# Varying an antibody Fv against a Lactobacillus DUF3850 protein

A tyrosine on a helix near the C-terminus marks this site on the target, a DUF3850 domain-containing protein from Lactobacillus. A phenylalanine and an isoleucine share its helix, and acidic residues lie nearby. All structures and outcomes here are computed rather than measured, so read each effect on binding as a prediction.

Target sequence: MMHELKILPEYFQAQAKGVKTFEIRENDRNFKVGDDLWLREYDSKSKKYTGNGLVVNITYLTSYMQKEDYVVLGTKLKAFVCSQCGDECDCKEVFKLANGKYICNFCKYILENE

Starting Fv: VH: QVQLQESGPGLVKPSETLSLTCTVSGFSVSDDNWHWVRQAPGKGLEWLGVISGSGSPIYNTPFTSRLTISVDTSKNQFSLKLSSVTAADTAVYYCARLVELAFEHWGQGTLVTVSS VL: EIVLTQSPDFQSVTPKEKVTITCRASQSFSDNLHWYQQKPDQSPKLLIKHVTELESGIPSRFSGSGSGTDFTLTINSLEAEDAATYYCQQPRNGTITFGQGTKLEIK

In silico complex, binder last:
């Protein structure tokens, strides 16, 4: 099961670097261990998606000491989502542009040969 | 503006090699990436592959064993060779230029018929 | 396996009517979808890039919409010259993928 969620830029970058390995969310989607989250970087100031995305796998789920209907989701980074073409890219095959956008091998090939 | 023109034989015998050239005008072939797309009669568009101006190709998976794309910077051209052709390779072949992941420039297309 | 599925495959249409063509991706995280028009014996022509961006010189009766997995090309008031085959296209899996095409004919 894939769930699409917005994520603010500072938390997106922490997940991308592997520093943040969890999400705290209202369980409005009936999250389950083994589900994937499509985390879309969203700039709340401009009210626009930046184009960056991550796919993380839910490895652990608990409501321990949480506000009613909230859960903590343990996450493991599975893939980046290319900001140019939207394809999933392996973490070892993703490239970060100077403007902060992540792109896949194919889009890097296209851009470098323009 | 950039213009693309396909050239090559219109008839190829089965088991032989289909060979086409695309001549690029108004732009240096070394400064971009260049694509081949084909269309069998009455059928849809099929992407074959791309080559960078530096000569580094990427081929669509079904064609990796039979397809070669190359670039000749001295003639400002890029080329396609498809080996071991059959009647299934009969198609109009287009060269094309991708800009921002969309094909903005296409050649006129050239029909290649595979027949004995 | 088809990654981009268009609907319908064929449609007979009346001039001045609104026509919609759909393109569905099996899975997509991107709005990077493009539409092409191809008339008989001609090369494909880019109509719309990035879902909604009308290419220069294309009549305003053409528009695009959609997100996620579902995308639509709309011709608001069909003209006889719009009789053609229409393709969607997206980069996928390190390659370039086209839909199977939608042929429009004038009644």
């Amino acid at each position: 099961m894939m769930h699409e969620l917005k994520i603010l830029p500072e938390y997106f970058q922490a997940q991308a670097k592997g520093v943040k390995t969890f999400e705290i969310r209202e369980n409005d989607r009936n999250f389950k261990v083994g589900d994937d989250l499509w985390l879309r970087e969203y700039d709340s100031k401009s009210k626009k998606y930046t184009g960056n995305g991550l796919v993380v796998n839910i490895t652990y789920l608990t409501s321990y000491m949480q506000k009613e209907d909230y859960v903590v989701l343990g996450t493991k980074l599975k893939a980046f989502v290319c900001s140019q073409c939207g394809d999933e890219c392996d973490c070892k095959e993703v490239f970060k542009l100077a403007n902060g956008k992540y792109i896949c091998n194919f889009c890097k090939y296209i851009l470098e040969n323009e | 503006q950039v213009q693309l023109q396909e050239s090559g034989p219109g008839l190829v015998k089965p088991s032989e090699t289909l060979s086409l050239t695309c001549t690029v005008s108004g732009f240096s072939v070394s400064d971009d990436n260049w694509h081949w797309v084909r269309q069998a009669p009455g059928k849809g568009l099929e992407w074959l592959g791309v080559i960078s101006g530096s000569g580094s190709p990427i081929y669509n998976t079904p064609f990796t064993s039979r397809l070669t794309i190359s670039v000749d910077t001295s003639k400002n051209q890029f080329s396609l060779k498809l080996s071991s052709v059959t009647a299934a390779d009969t198609a109009v072949y287009y060269c094309a230029r991708l800009v921002e992941l969309a094909f903005e420039h296409w050649g006129q297309g050239t029909l290649v018929t595979v027949s004995s | 396996e088809i990654v981009l599925t268009q609907s319908p495959d064929f449609q007979s249409v009346t001039p001045k009517e609104k026509v919609t063509i759909t393109c569905r991706a099996s899975q997509s995280f991107s709005d990077n979808l493009h539409w092409y028009q191809q008339k008989p014996d001609q090369s494909p022509k880019l109509l719309i890039k990035h879902v909604t961006e009308l290419e220069s010189g294309i009549p305003s009766r053409f528009s695009g919409s959609g997100s996620g997995t579902d995308f639509t090309l709309t011709i608001n008031s069909l003209e006889a010259e719009d009789a053609a085959t229409y393709y969607c296209q997206q980069p996928r899996n390190g390659t370039i993928t086209f839909g199977q095409g939608t042929k429009l004919e004038i009644k």

Numbering is sequential along each chain rather than by an antibody scheme. Binder residues are marked heavy or light, and unmarked residues are the target's. Each mutant is built on the reference, the best design so far, and compared with it.

At the start, heavy CDR-H2 rests against Tyr109 and Phe106, and heavy Asn33 hydrogen-bonds to the Ile110 backbone. Light Phe29 covers a patch formed by Met2, Trp38, Val81, Gly86 and Glu88, while the light CDR-L3 backbone bonds to Asp87.

Mutant 1. The predicted effect of changing heavy aspartate 31 to asparagine, heavy asparagine 33 to valine and light serine 28 to aspartate is detrimental. No reliable pose emerges. Valine cannot supply the side-chain hydrogen bond that heavy Asn33 gives Ile110, a plausible cause, since the other two positions only graze the target.

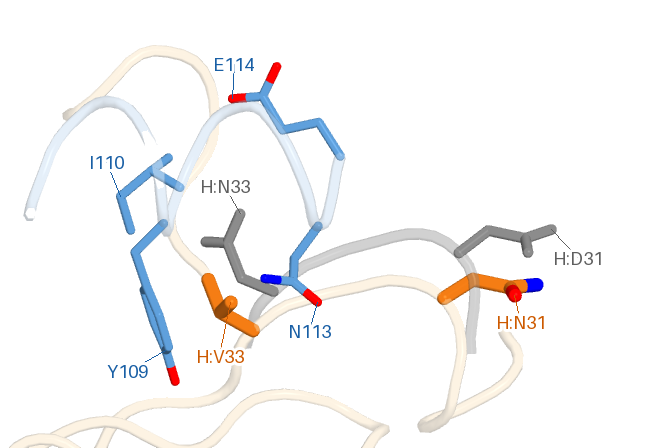
Heavy asparagine 33 to valine and aspartate 31 to asparagine near Ile110 and Asn113, with old side chains gray, new ones orange and target residues blue. Only one of the repeated predictions is pictured each time, with dashes for its possible hydrogen bonds; the text follows the consensus of the predictions, so the two can differ.

Mutant 2. For heavy serine 56 to lysine, light arginine 92 to lysine and light glycine 94 to alanine, predicted affinity declines steeply. In the reference, heavy Ser56 and light Gly94 bond through their backbones to Tyr109 and Asp87, respectively. New side chains might disturb those close approaches, but the mutant's pose is too uncertain to tell.

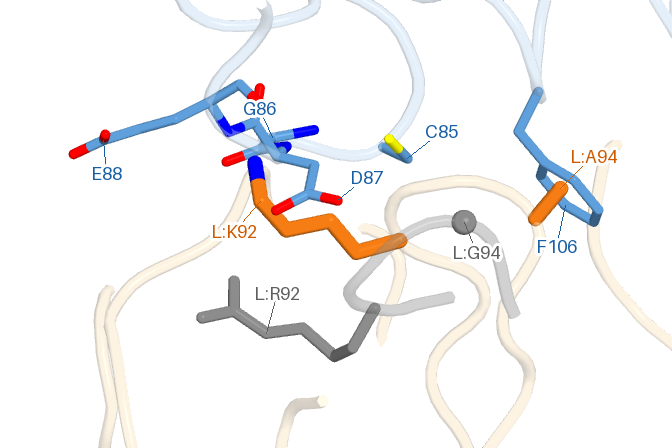
Light glycine 94 to alanine and arginine 92 to lysine near Asp87, overlaid on the reference pose.

Mutant 3. With heavy asparagine 33 to glutamine, heavy proline 57 to isoleucine and light phenylalanine 29 to methionine, the Fv is expected to bind far worse. It cannot be placed reliably. The longer amide may miss the Ile110 backbone, and flexible methionine may cover the Trp38 patch less well than a ring.

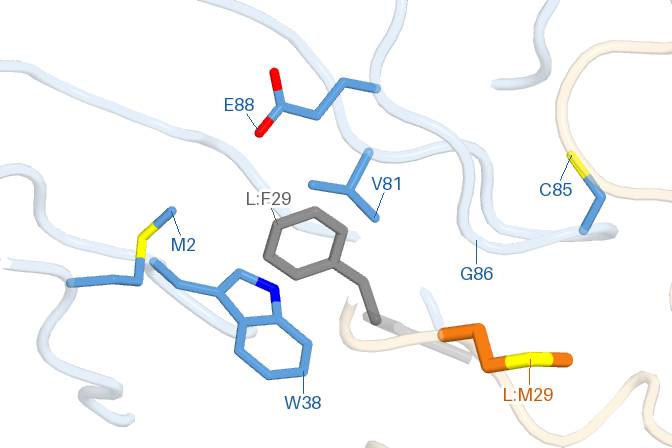
Light phenylalanine 29 to methionine near Met2, Trp38 and Val81, overlaid on the reference pose.

Mutant 4. Versus the reference, changing heavy aspartate 32 to histidine and light phenylalanine 29 to tyrosine gives better predicted binding. Heavy Asp32 only brushes Asn113, whereas the histidine lies against Glu114, perhaps helped by the removal of a like charge. Heavy Glu100 gains a backbone bond to Glu114, and heavy Asn33 reaches Asn113. Light Tyr29 keeps only the Gly86 contact, leaving its contribution unclear. Both changes carry forward.

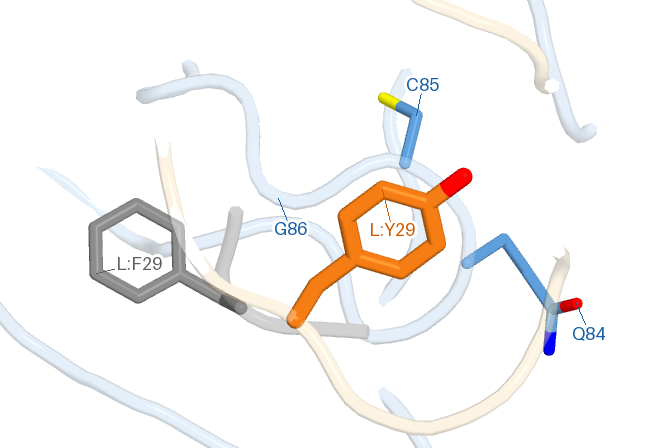
Light phenylalanine 29 to tyrosine near Cys85 and Gly86, with the old binder overlaid on the new pose.

Mutant 5. The variant with heavy serine 52 to tyrosine, heavy valine 99 to serine and light glycine 94 to isoleucine is modeled to associate much less readily. No dependable pose results. Heavy Ser52 sits against Tyr109 and light Gly94 against Asp87, so bulky replacements may crowd either spot.

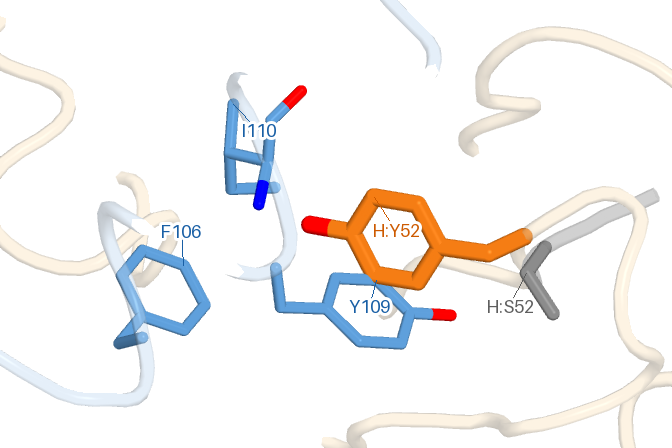
Heavy serine 52 to tyrosine near Tyr109, overlaid on the reference pose.

Mutant 6. Changing heavy aspartate 31 to asparagine, light tyrosine 29 to phenylalanine and light asparagine 93 to serine is predicted to weaken binding. Light Phe29 regains the Trp38 patch, and light Ser93 keeps the backbone bond to Asp87. Heavy Asn31 stays peripheral, but heavy Asn33 shifts its hydrogen bond from Ile110 to Asn113. Broader packing apparently does not guarantee a better design.

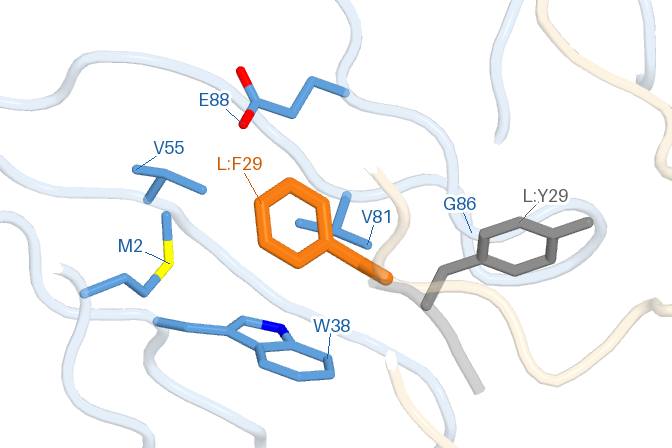
Light tyrosine 29 to phenylalanine near Trp38 and Val81, with the old binder overlaid on the new pose.

Mutant 7. The computed effect of heavy arginine 97 to asparagine, light glycine 94 to serine and light isoleucine 96 to leucine is roughly neutral. Heavy position 97 loses its bond to Glu114. Light Ser94 trades the Asp87 bond for contact with Phe106, which light Leu96 also touches. Gains may offset losses, and the reference stands.

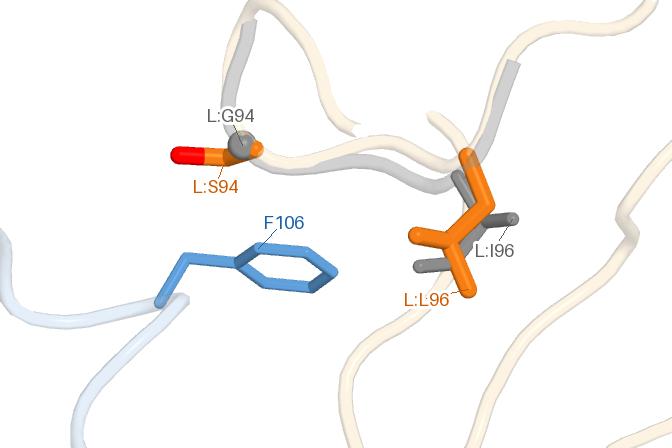
Light glycine 94 to serine and isoleucine 96 to leucine beside Phe106.

Mutant 8. For light serine 28 to threonine, light proline 91 to leucine and light arginine 92 to lysine, predicted affinity improves. Light Leu91 keeps proline's contact with Cys85 and extends to Phe106, a natural partner for its nonpolar side chain. Light Lys92 turns a glancing contact with Asp87 into a salt bridge, while light Thr28 only skims the target. These gains seem to outweigh packing lost by heavy Leu98 and light Ile96. All three changes carry forward.

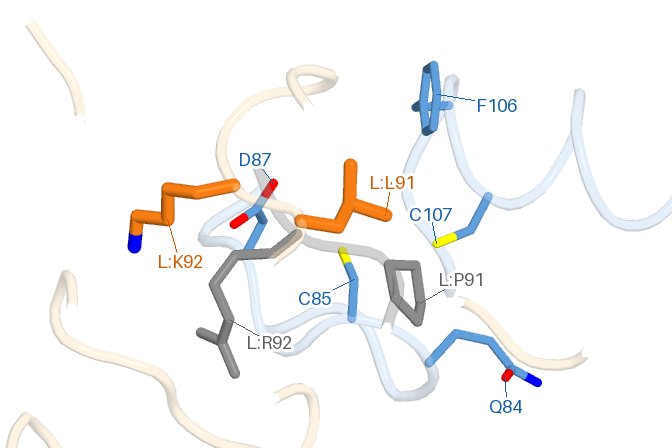
Light proline 91 to leucine and arginine 92 to lysine near Cys85, Asp87 and Phe106.

Mutant 9. With heavy asparagine 33 to leucine and heavy valine 50 to leucine, the Fv is expected to bind worse. Both leucines touch more of the helix, but the Ile110 hydrogen bond disappears and heavy Trp47 leaves Phe106. Extra nonpolar contact seems a poor exchange for these interactions.

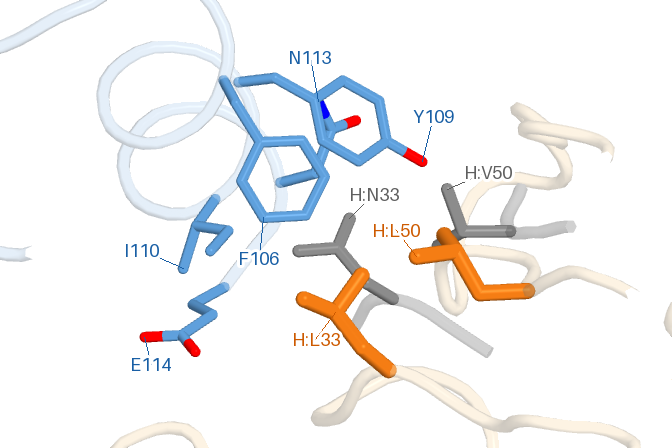
Heavy asparagine 33 and valine 50, each changed to leucine, near Phe106, Tyr109 and Ile110.

Mutant 10. Versus the reference, changing heavy aspartate 31 to glutamate, light asparagine 32 to tyrosine and light glycine 94 to leucine gives far worse predicted binding. Light Asn32 bonds to the Cys85 backbone, where a large ring may not fit, and light Leu94 may crowd Asp87 or Phe106. Without a trustworthy pose, both explanations remain tentative.

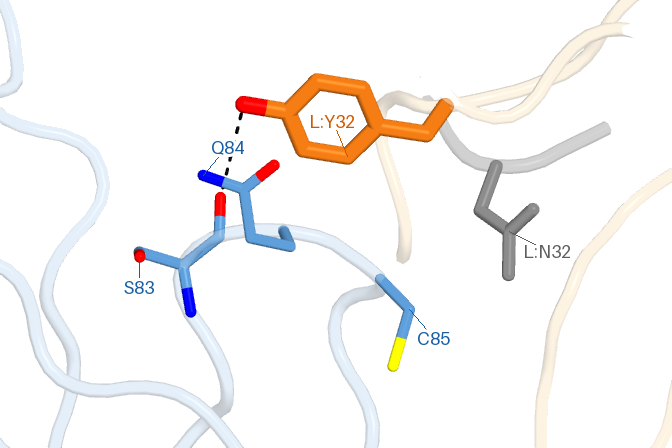
Light asparagine 32 to tyrosine near Gln84 and Cys85.

Mutant 11. The variant with heavy serine 30 to leucine and heavy histidine 32 to threonine is modeled to associate about as readily as the reference. Both positions only brush Asn113, before and after. Heavy Asn33 exchanges its Ile110 bond for packing, possibly offset by a new bond from heavy Ser52 to the Tyr109 backbone. Neither change is kept.

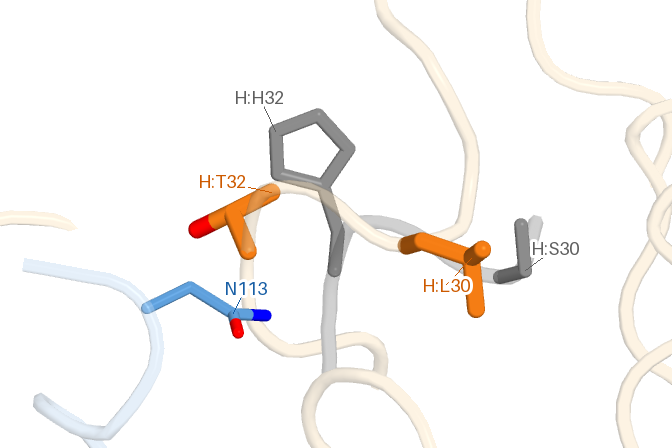
Heavy histidine 32 to threonine and serine 30 to leucine near Asn113.

Mutant 12. Changing heavy valine 99 to isoleucine, light tyrosine 29 to arginine and light lysine 92 to arginine is predicted to strengthen binding. In the current reference, light Tyr29 covers the Trp38 patch and hydrogen-bonds to Glu88. Arginine plausibly suits this mixed surface, as its long side chain keeps most of that packing and its charged tip forms a salt bridge with Glu88. Light Arg92 preserves the Asp87 bridge. Heavy Ile99 stays marginal, although heavy Leu98 now meets Ile110 and heavy His32 bonds to the Glu114 backbone. All three changes carry forward.

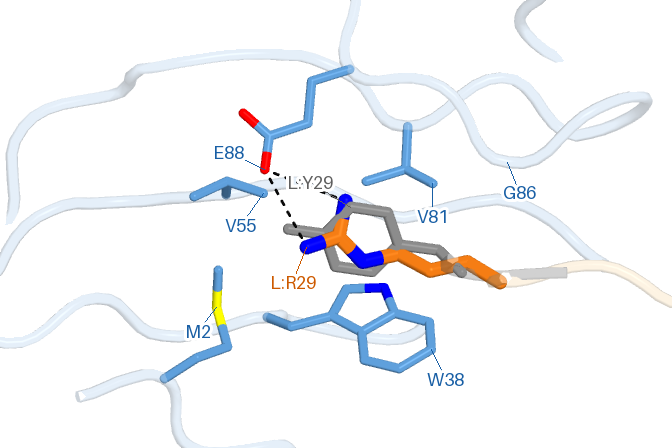
Light tyrosine 29 to arginine near Trp38, Val81 and Glu88.

Mutant 13. The predicted effect of heavy asparagine 33 to isoleucine, heavy leucine 101 to glutamine and light serine 30 to histidine is severely detrimental. In the reference, heavy Asn33 bonds to the backbones of Tyr109 and Ile110, light Ser30 bonds to those of Gln84 and Cys85, and heavy Leu101 rests on Gln84. The mutant has no reliable pose, perhaps because both regions are disturbed at once.

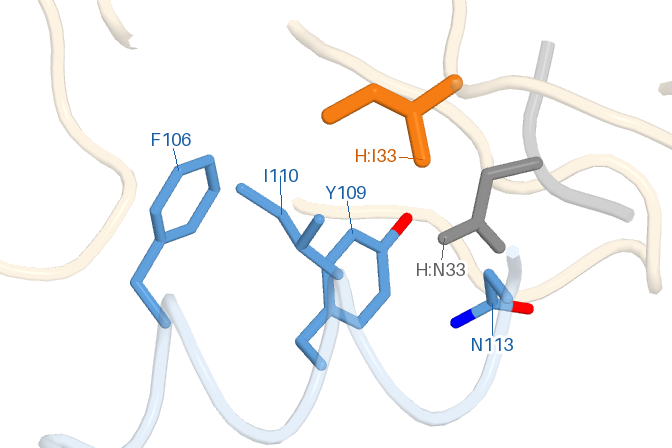
Heavy asparagine 33 to isoleucine near Tyr109, Ile110 and Asn113.

Mutant 14. For heavy arginine 97 to lysine, heavy glutamate 100 to aspartate and light glutamine 27 to phenylalanine, predicted affinity is essentially unchanged. Heavy Asp100 keeps the Glu114 bond, presumably because it uses its backbone, and the other two positions are marginal. Heavy His32 and heavy Asn33 lose contacts with the target's tail at little apparent cost. The reference stays.

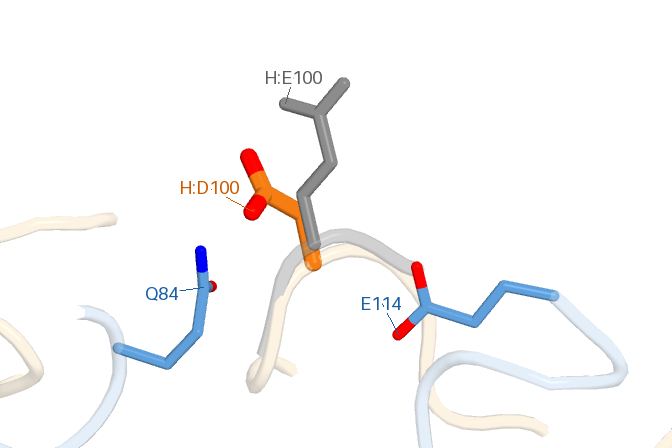
Heavy glutamate 100 to aspartate near Gln84 and Glu114.

Mutant 15. With heavy asparagine 33 to glutamine, light arginine 29 to tyrosine and light asparagine 32 to leucine, the Fv is expected to bind far worse. Heavy Gln33 still touches the helix but loses the bonds to Tyr109 and Ile110, suggesting that the amide's reach matters. Light Tyr29 replaces the Glu88 salt bridge with a hydrogen bond, and light Leu32 settles on Gln84, apparently without compensating.

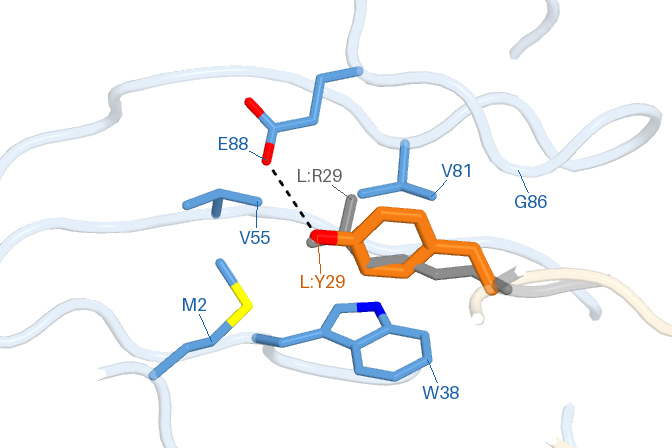
Light arginine 29 to tyrosine near Met2, Trp38 and Glu88.

Mutant 16. Versus the reference, changing heavy isoleucine 58 to leucine and light arginine 92 to tyrosine gives worse predicted binding. Heavy Leu58 retains both aromatic partners. Light Tyr92 lies on Gly86 and Asp87 but cannot form a salt bridge, and light Asn93 loses its backbone bond to Asp87. That poorly satisfied carboxylate is the likelier cause.

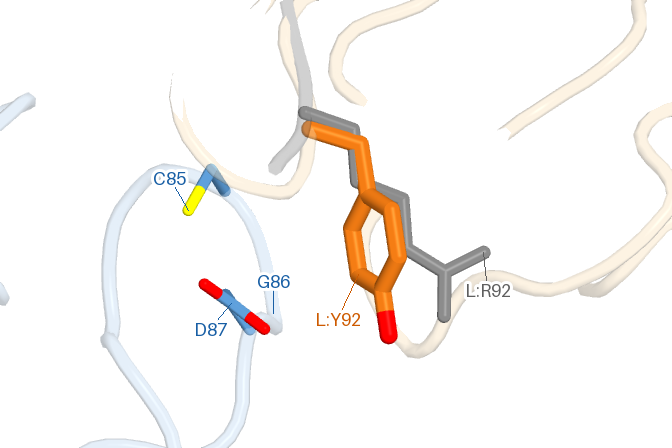
Light arginine 92 to tyrosine near Gly86 and Asp87.

Mutant 17. The variant with heavy serine 52 to methionine, heavy isoleucine 58 to glutamate and heavy arginine 97 to tyrosine is modeled to associate much less readily. Heavy Met52 spreads along the helix but loses the Tyr109 bond, and heavy Asn33 loses its Ile110 bond. Heavy Glu58 gives up Tyr109 and puts a charge against Phe106, probably a costly mismatch. Heavy Tyr97 remains peripheral.

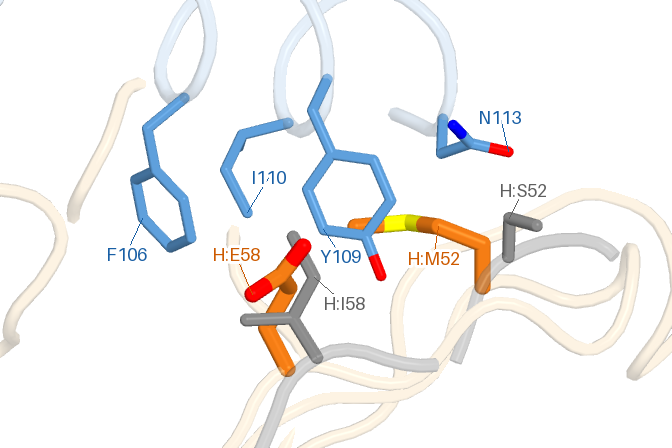
Heavy serine 52 to methionine and isoleucine 58 to glutamate near Phe106 and Tyr109.

Mutant 18. Changing heavy asparagine 33 to phenylalanine and heavy leucine 101 to isoleucine is predicted to weaken binding greatly. The Fv adopts a different pose, with heavy Phe33 against Phe106 and Ile110, and heavy Ile101 against Gly86 instead of Gln84. The ring cannot reproduce asparagine's hydrogen bonds, and its bulk may force the shift.

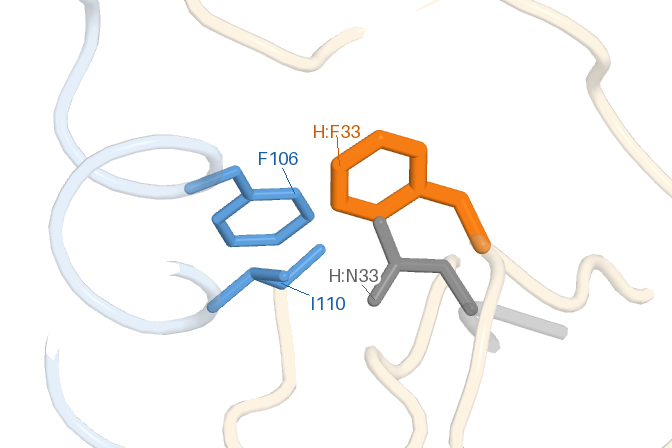
Heavy asparagine 33 to phenylalanine near Phe106 and Ile110, with the old binder overlaid on the new pose.

The best design overall is mutant 12, which has a confidently modeled interface and is predicted to bind far better than the start. It differs from the start by heavy His32 and Ile99 and light Thr28, Arg29 and Leu91.

Final Fv: VH: QVQLQESGPGLVKPSETLSLTCTVSGFSVSDHNWHWVRQAPGKGLEWLGVISGSGSPIYNTPFTSRLTISVDTSKNQFSLKLSSVTAADTAVYYCARLIELAFEHWGQGTLVTVSS VL: EIVLTQSPDFQSVTPKEKVTITCRASQTRSDNLHWYQQKPDQSPKLLIKHVTELESGIPSRFSGSGSGTDFTLTINSLEAEDAATYYCQQLRNGTITFGQGTKLEIK

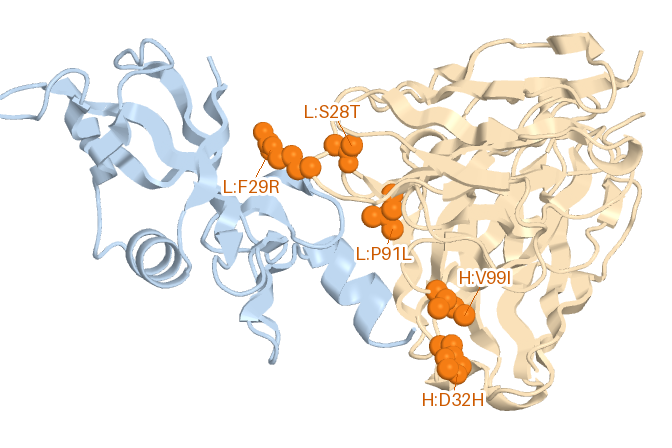
The final complex, with the target pale blue, the binder pale orange and side chains that differ from the start as orange spheres.

Because changes come in groups, each position's preference is an inference. At the target's helix, the predictions favor asparagine at heavy 33 to hydrogen-bond the backbone, with small serines at heavy 52 and 56 beside Tyr109. Around Phe106, Tyr109 and Ile110 they favor nonpolar side chains: heavy Trp47, Val50, Ile58 and Leu98, and light Leu91. Along the acidic strand they favor positive charge, with arginine at light 29 for Glu88 and arginine or lysine at light 92 for Asp87, plus compact polar residues at light 30 and 32 near Gln84 and Cys85.

The predictions disfavor designs that replace heavy Asn33, add bulk at heavy 52, put a charge at heavy 58 or remove either salt bridge. At light 94, serine appears tolerated, but alanine, isoleucine and leucine occur only in designs predicted to bind far worse.